Student: The target is a thioredoxin domain-containing protein from candidate-phyla bacteria, possibly just one domain of it. Its sequence: MLLFFYGEECPHCHRMMPLLDRLEAEHSVKFQRLETWHNAENARKLKEYDPGGEKCGGVPFFFNINTQAFVCGEVAYEDLLPLIGDAEEADA

The starting antibody Fv: VH: QVQLVQSGAEVKKPGASVKVSCKASGYTFTDHMINWVRQAPGQGLEWMGWIWPKSGVTNYAQKVQGRVTMTADTSTSTAYMDLRSLRSDDTAVYYCARDLIDDDTTSLASLYVWGQGTTVTVSS VL: DIVMTQTPLSLSVTPGQPASISCKSSQSLSDFNGKNYLYWYLQKPGQPPQLLIYEASNRASGVPDRFSGSGSGTDFTLKISRVEAEDVGIYYCMQDIQDPYTFGQGTKVEIK

A model of the two together, with the target as the first chain:
């Protein structure tokens, strides 16, 4: 399961969304996109997967539950690829 | 080629409003944020806010909060900045600017492609 | 708000000589990955700003290699190894790590 934690007013998060759209289309994967600045349940999930902020300390935060791979902040498209290695089960 | 073309110069009186347009071309309008930056004569650059055209989400600089509305018309690929209750210190060149997210690059910068600027003069 | 402080505010350079501009921020511009959200722009008279350097040290497309950026955290430097006539204008540093985005005051570079 692939997660993307973001904030609605977070410009860095919005700049990553087109790259995430491309990743989903090109590799036939889907991220659960979890807004954390106005959603208390998702904010709690962010703390669950990034306890003490030791991984990213905020958003944007990309996480693969199965592999524990993660990516923090604004990154290049190629830096997202390690997230989907084990999550891309079809045809791969 | 990515291009931002702004509306023409405006002369306004204090208390009036101005609406500046920013027509985008050469890219998918809904994939990129539009920022607004102004520059008073002989002064530095001042960020005013951004809009995410897909959702209409905005964030405004505190100095203009309550007087500015930024909108986007996705059917015409045009962003707008509406500044109300104009004062003489709103006299400036107003720029729209698009971020850098390009298929050929890995870099991300929020102010990469700039419009030509729109001069707004507020005088009694 | 993150305050961006440039020094000097004005610089008069003999053609072919180096120039150096400092930008200091009131708080770190580095994220957890060490990426620096610091940018340098050149504004020529009557023109919009143009991006020179992104992420503190990377030249934007088409920018000559005489321009180099360095620094991290709160201290950043733009260097022009040999100033040419086309390099005249006002140089700004800018941060976009958080809202509001803020600029330095500008450094006017001119040829003497």
């Amino acid at each position: 399961m692939l997660l993307f934690f973001y904030g609605e007013e977070c410009p860095h998060c919005h700049r990553m969304m087109p790259l995430l759209d491309r990743l989903e289309a090109e590799h036939s994967v889907k991220f659960q996109r979890l807004e954390t600045w106005h959603n208390a349940e998702n904010a709690r999930k962010l703390k669950e997967y990034d306890p003490g902020g030791e991984k990213c300390g905020g958003v944007p935060f990309f996480f693969n539950i199965n592999t524990q791979a993660f990516v923090c902040g604004e990154v290049a498209y190629e830096d997202l690829l390690p997230l989907i290695g084990d999550a891309e089960e079809a045809d791969a | 080629q990515v291009q931002l073309v702004q509306s023409g110069a405006e002369v306004k009186k204090p208390g009036a409003s101005v609406k500046v347009s920013c027509k985008a071309s050469g890219y998918t309008f809904t994939d990129h944020m539009i920022n607004w930056v102004r520059q008073a004569p002989g002064q530095g650059l001042e960020w005013m806010g951004w809009i995410w055209p897909k959702s209409g989400v905005t964030n405004y600089a505190q100095k203009v909060q309550g007087r500015v509305t930024m909108t986007a018309d996705t059917s015409t690929s045009t962003a707008y900045m509406d500044l109300r209750s104009l004062r003489s210190d709103d006299t400036a060149v107003y720029y729209c600017a698009r971020d850098l997210i390009d298929d050929d690059t890995t870099s991300l910068a929020s102010l990469y492609v700039w419009g030509q600027g729109t001069t707004v003069t507020v005088s009694s | 708000d993150i305050v961006m402080t440039q020094t000097p505010l004005s610089l008069s350079v003999t053609p072919g000589q180096p120039a150096s501009i400092s930008c200091k921020s009131s708080q770190s511009l580095s994220d957890f990955n060490g990426k620096n959200y610091l940018y340098w722009y050149l504004q020529k008279p009557g023109q919009p700003p143009q991006l020179l350097i992104y992420e503190a040290s990377n030249r934007a497309s088409g920018v000559p290699d005489r321009f180099s950026g360095s620094g991290s955290g709160t201290d950043f430097t733009l260097k022009i190894s040999r100033v040419e006539a086309e390099d005249v204008g006002i140089y700004y540093c800018m941060q976009d790590i958080q809202d509001p985005y803020t600029f330095g005051q500008g450094t006017k570079v001119e040829i003497k």

Where does the antibody sit?

Tutor: Against a helical stretch from P11 to R22, the preceding E8 and E9, and a segment from C72 to E78, with K55 and C56 at the edge. Target residues have no prefix. Antibody residues take H: or L: for the heavy or light chain, numbered sequentially along each. All structures and binding changes here are computed, not measured.

Student: Each trial is compared with the best design so far, the baseline. Does L:F32->E/L:D96->E/L:D99->E weaken predicted binding?

Tutor: Yes, greatly. In the baseline, L:F32 rests against K55 and C72, L:D96 forms a salt bridge with R15 and a backbone hydrogen bond to H12, and L:D99 grazes E9 and P11. The variant has no reliable pose. Losing the aromatic ring or lengthening the acid beside R15 could hurt, but the mutations cannot be separated.

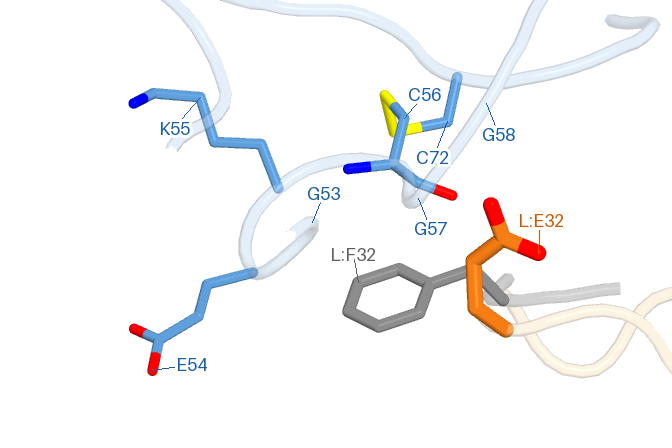
L:F32->E laid onto the baseline pose near K55, C56 and C72, with the old side chain gray, the new one orange and target residues blue. Here and below, any dashes link polar atoms that lie close in one sampled model; the text counts only contacts that most of the models share.

Student: Quick sanity check on H:T58->H/L:D31->H: gain, loss, or wash?

Tutor: A predicted loss. H:T58 only brushes E9, and L:D31 has no lasting contact with the target. The variant's placement is uncertain, and those sparse contacts do not explain the drop.

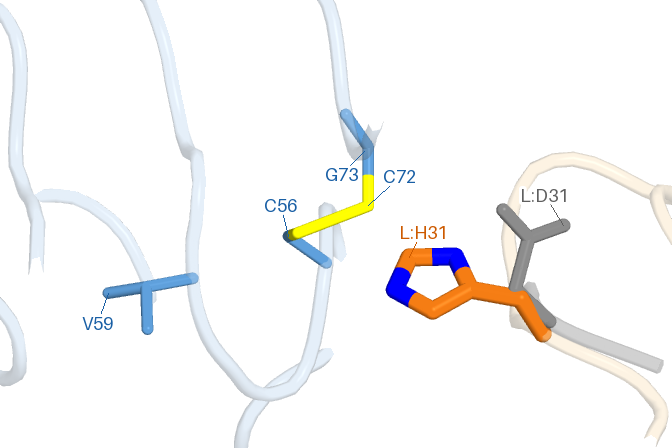
L:D31->H with target residues C56, V59, C72 and G73.

Student: How does L:Y37->R affect the thermodynamic favourability of binding?

Tutor: It goes down in the prediction. The tyrosine in CDR-L1 lies against H12, while the arginine variant finds no dependable pose. A flexible, charged chain is probably a poor substitute for a ring beside that histidine, particularly with the positive R15 nearby.

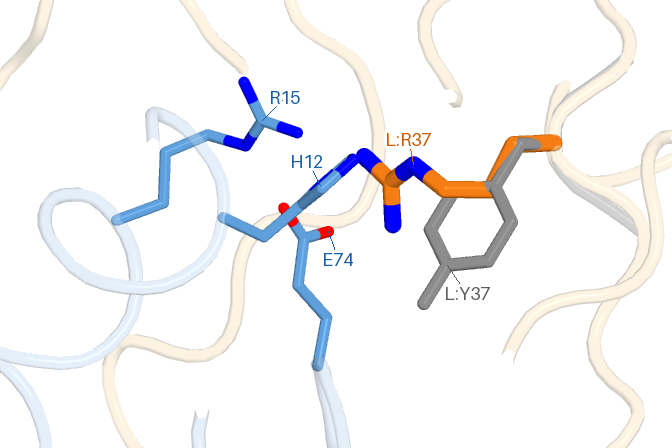
L:Y37->R laid onto the baseline pose beside H12, R15 and E74.

Student: Does H:D31->H/L:Y37->P give the target a stronger partner than the baseline?

Tutor: No, a much weaker one is predicted, with no clear binding geometry. H:D31 just skims P18, whereas L:Y37->P again removes the ring against H12 and also constrains the backbone. That fits a need for the tyrosine, though the heavy-chain mutation may contribute.

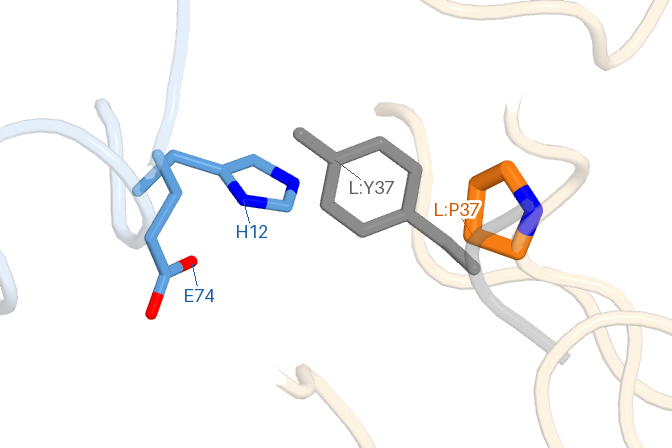
L:Y37->P with target residues H12 and E74.

Student: Does L:D99->Y make the antibody bind better?

Tutor: No, it is expected to bind worse. The aspartate in CDR-L3 makes only glancing contact with E9 and P11. A bulky ring may not fit there, but the variant's pose is too uncertain to show it.

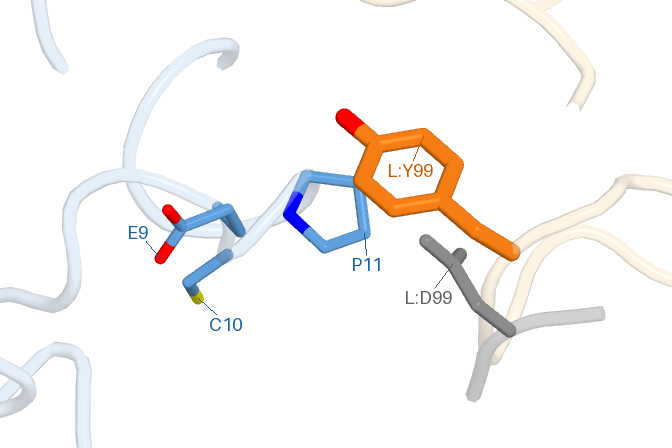
L:D99->Y near E9, C10 and P11.

Student: Does H:V57->K weaken binding?

Tutor: Yes, sharply, according to the prediction. This CDR-H2 valine sits against E8. Lysine might seem a natural partner for glutamate, yet no convincing pose emerges. The spot may need compact, nonpolar packing more than an opposite charge.

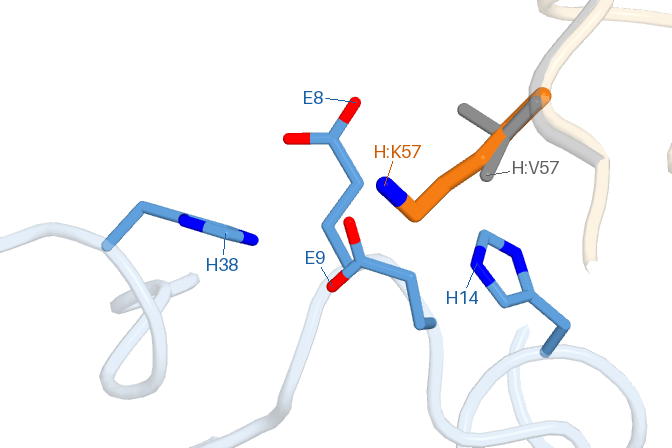
H:V57->K laid onto the baseline pose near E8, E9, H14 and H38.

Student: H:T106->S/H:L108->N: gain, loss, or wash?

Tutor: A predicted gain, and this becomes the baseline. Both sit in CDR-H3. H:T106 contacts A76, and the serine reaches V75 as well. H:L108 hardly meets E74, while the asparagine nestles against it and makes a hydrogen bond. Closer contact along this segment plausibly helps, though neither mutation can take the credit alone.

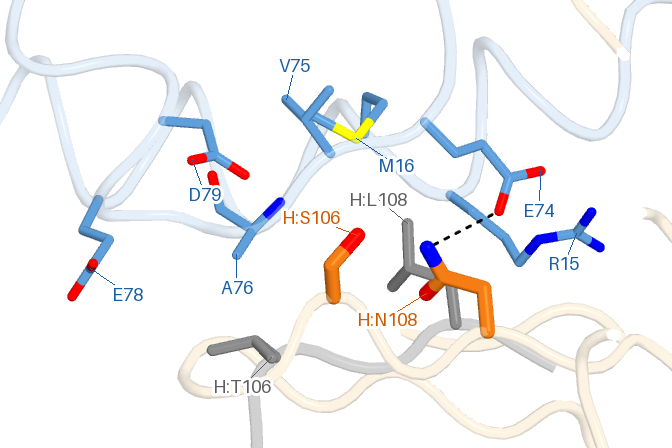
H:T106->S/H:L108->N with target residues including E74, V75 and A76.

Student: What does H:T58->L/H:S110->K do to the favourability of binding?

Tutor: The computed favourability falls steeply, and the variant cannot be placed with confidence. H:T58 is marginal, at E9, but H:S110 hydrogen-bonds to R15. Lysine replaces that small partner with a long, positive chain beside an arginine, so repulsion or crowding is a reasonable suspect, although the leucine may matter too.

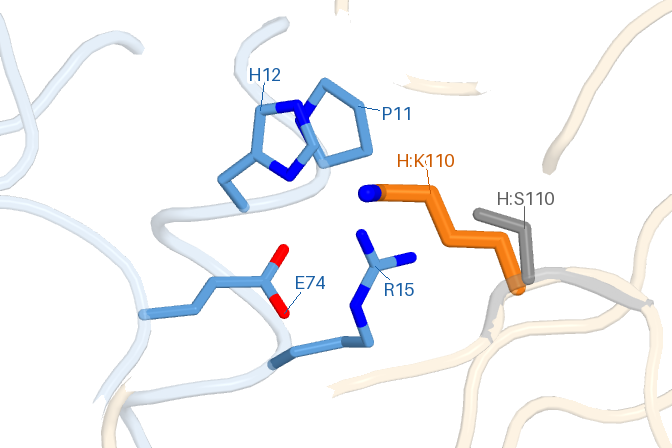
H:S110->K laid onto the baseline pose near P11, H12, R15 and E74.

Student: Would H:S106->T/H:N108->P/L:D99->E make a stronger partner?

Tutor: Yes, a stronger one in the model, and all three carry forward. The restored threonine trades the serine's packing on V75 and A76 for light contact with L19, R22, A76 and Y77. Proline gives up the hydrogen bond to E74 but fits against both E74 and R15. L:E99 settles onto P11, which the aspartate only grazed.

Elsewhere, H:M33 picks up H14 and L:Y37 picks up E74, although H:D31 now lies near the like-charged D21. So the asparagine's hydrogen bond is dispensable, and proline may help by stiffening the loop. L:D99->E also appears in the first trial, a reminder that a group's outcome is no verdict on each member.

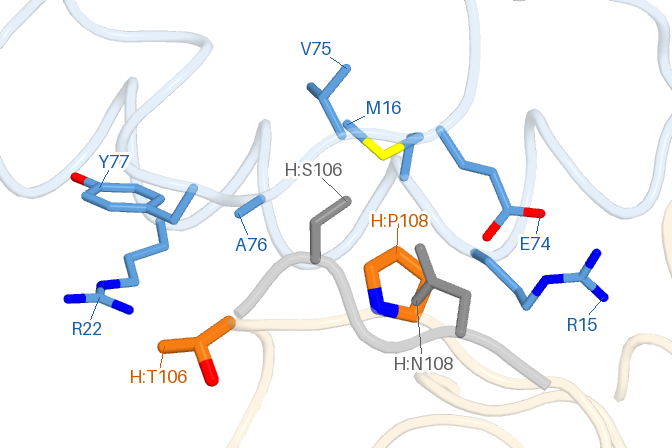
H:N108->P/H:S106->T with target residues including R15, R22, E74, A76 and Y77.

Student: Does H:L100->G improve binding?

Tutor: Yes, predicted binding goes up, giving a new baseline. The leucine presses on R15 and P18, while glycine keeps no consistent contact. But H:H32 now meets P18, H:I101 meets L19, and H:T106 hydrogen-bonds to E78, at the cost of the L:E99 contact with P11. Removing the side chain seems to let its neighbours settle against the target.

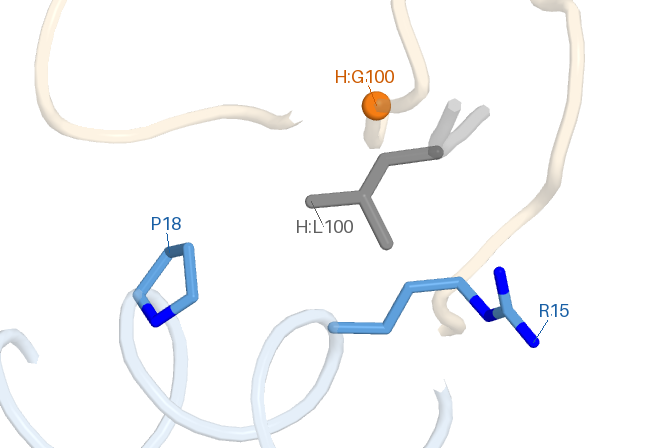
H:L100->G beside R15 and P18.

Student: Does H:Y112->L weaken binding?

Tutor: No, it is predicted to strengthen it, and the mutation is kept. Neither side chain stays in touch with the target. Still, H:S107 gains contact with A76, H:P108 reaches M16, and L:D96 recovers its backbone hydrogen bond to H12, while L:F32 leaves C72. The effect is presumably indirect, perhaps through how CDR-H3 is supported.

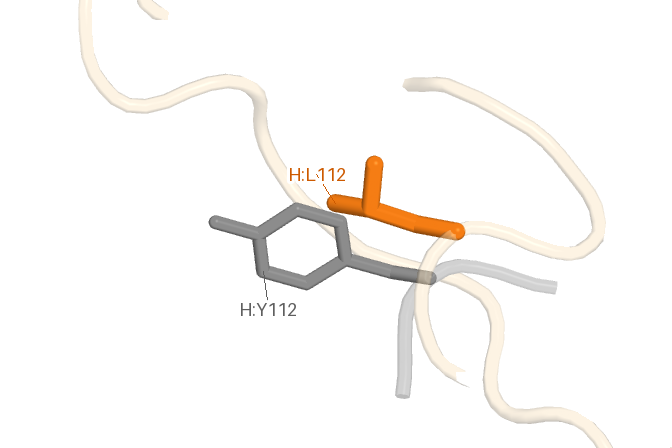
H:Y112->L, with no target residue close enough to be drawn.

Student: And H:S55->Y/H:S107->I/L:K35->H: gain, loss, or wash?

Tutor: A large predicted loss. H:55 stays clear of the target either way, and H:107 contacts A76 either way. Histidine at L:35 keeps the hydrogen bond to the E74 backbone but loses the lysine's salt bridge and packing with E74. L:Y101 also lets go of R15, and H:V57 of E9. New contacts with Y77 and L19 apparently do not compensate. The missing salt bridge is a likely cause, but it is not isolated.

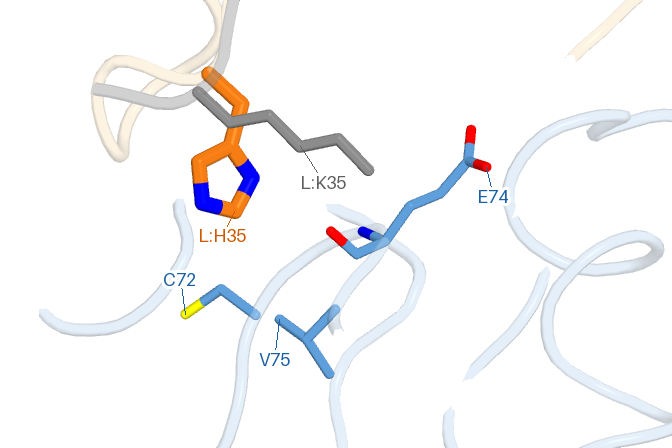
L:K35->H with target residues C72, E74 and V75.

Student: How is the favourability of binding affected by L:N33->I?

Tutor: It is essentially unaffected in the prediction, so the baseline stays. Asparagine hydrogen-bonds to the C72 backbone, whereas isoleucine leans against C72, and H:W50 loses contact with H14. Nonpolar packing seems able to stand in for the hydrogen bond here.

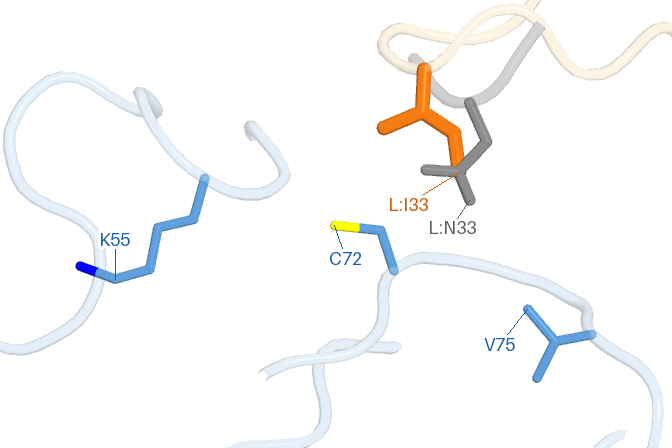
L:N33->I near K55, C72 and V75.

Student: Does H:D31->F/H:I101->Y/L:Y101->R give the target a stronger partner?

Tutor: No, a far weaker one is expected. Phenylalanine removes the like-charge pairing with D21 but only brushes H14. Tyrosine at H:101 contacts L19, as isoleucine does. At L:101, a hydrogen bond to R15 gives way to a positive charge beside it. L:F32 regains C72, but H:W50 loses H14 and H:P108 loses M16. Repulsion from R15 is the most obvious suspect, though the other mutations could share the blame.

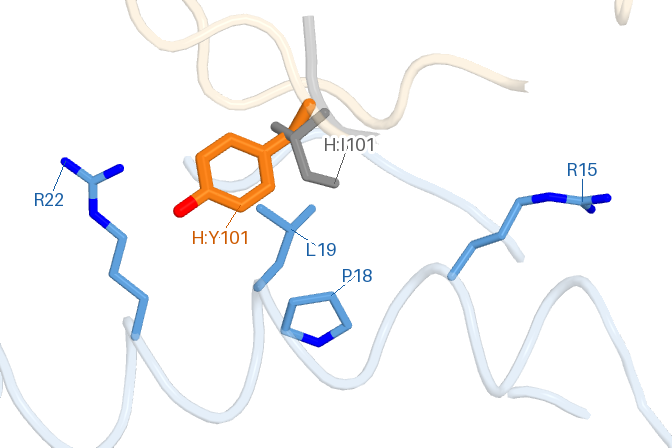
H:I101->Y with target residues R15, P18, L19 and R22.

Student: Does L:D96->R make it bind better?

Tutor: No, modelled binding is worse. The aspartate pairs with R15 and makes the backbone hydrogen bond to H12, but sits near the negative E74. Arginine reverses this, bridging to E74 while bringing its charge against R15, and the H12 bond disappears. Among other shifts, H:S110 hydrogen-bonds to R15, while H:D99 loses its packing there. Pairing with R15 appears to be worth more at this position than pairing with E74.

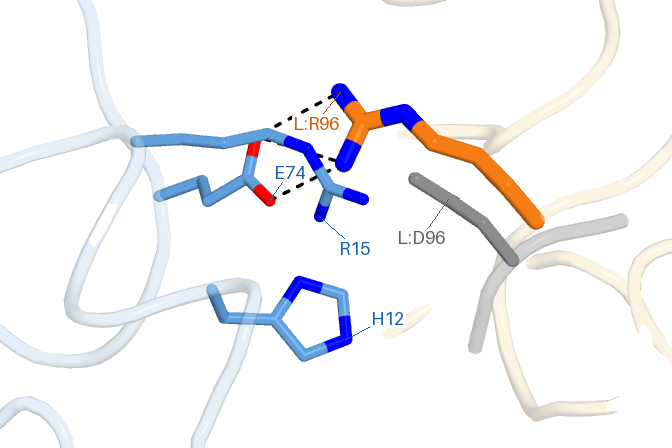
L:D96->R with target residues H12, R15 and E74.

Student: Does H:D31->Y/H:S55->Y/H:P108->I weaken binding?

Tutor: Yes, the predicted drop is large, and no trustworthy pose remains. In the baseline, H:D31 is near D21, H:S55 is off the interface, and H:P108 fits against R15, M16 and E74. Isoleucine could disturb that fit and the loop's shape, but the two added tyrosines cloud the explanation.

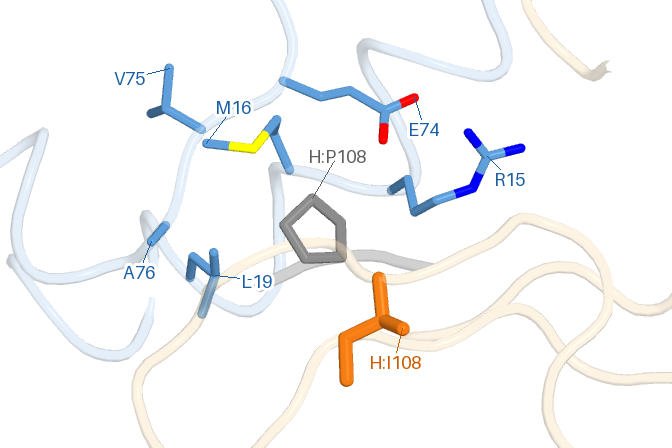
H:P108->I laid onto the baseline pose near R15, M16, L19 and E74.

Student: Which design comes out best overall?

Tutor: The one carrying H:L100->G/H:L108->P/H:Y112->L/L:D99->E relative to the start. It is predicted to bind far better than the starting antibody, with a confidently modelled interface.

Its sequence: VH: QVQLVQSGAEVKKPGASVKVSCKASGYTFTDHMINWVRQAPGQGLEWMGWIWPKSGVTNYAQKVQGRVTMTADTSTSTAYMDLRSLRSDDTAVYYCARDGIDDDTTSPASLLVWGQGTTVTVSS VL: DIVMTQTPLSLSVTPGQPASISCKSSQSLSDFNGKNYLYWYLQKPGQPPQLLIYEASNRASGVPDRFSGSGSGTDFTLKISRVEAEDVGIYYCMQDIQEPYTFGQGTKVEIK

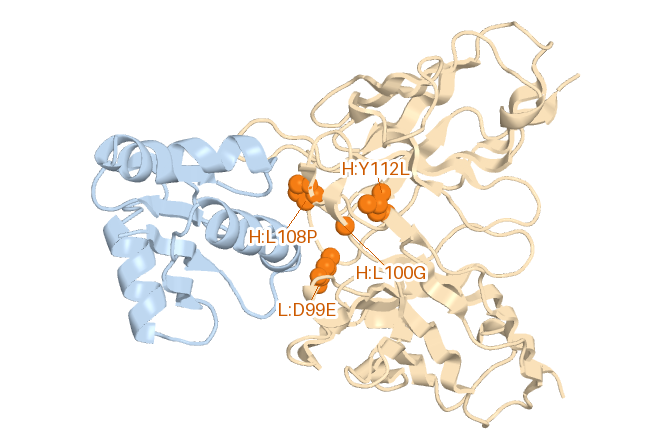
The whole final complex, with the target pale blue, the antibody pale orange and side chains that differ from the start as orange spheres.

Student: So what does this target want from a binder?

Tutor: The predictions favor acidic and hydrogen-bonding partners around R15: aspartates at L:96 and H:99, and tyrosine at L:101. E74 is served by lysine at L:35, and H12 by the ring of L:Y37. H:M33, H:W50 and H:W52 supply nonpolar and aromatic surface around P11 and H14, with the compact H:V57 against E8 and E9. L:33 accepts either asparagine or isoleucine beside C72.

In CDR-H3, they favor glycine at H:100 and leucine at H:112, both apparently acting indirectly. The best design also has proline at H:108 against R15, M16 and E74, and a backbone hydrogen bond from H:T106 to Y77.

Above all, they argue against adding positive charge near R15, since every variant that does so fares worse. They also disfavor lysine at H:57, tyrosine at L:99, losing the ring at L:37 and, less certainly, giving up the salt bridge from L:K35 to E74.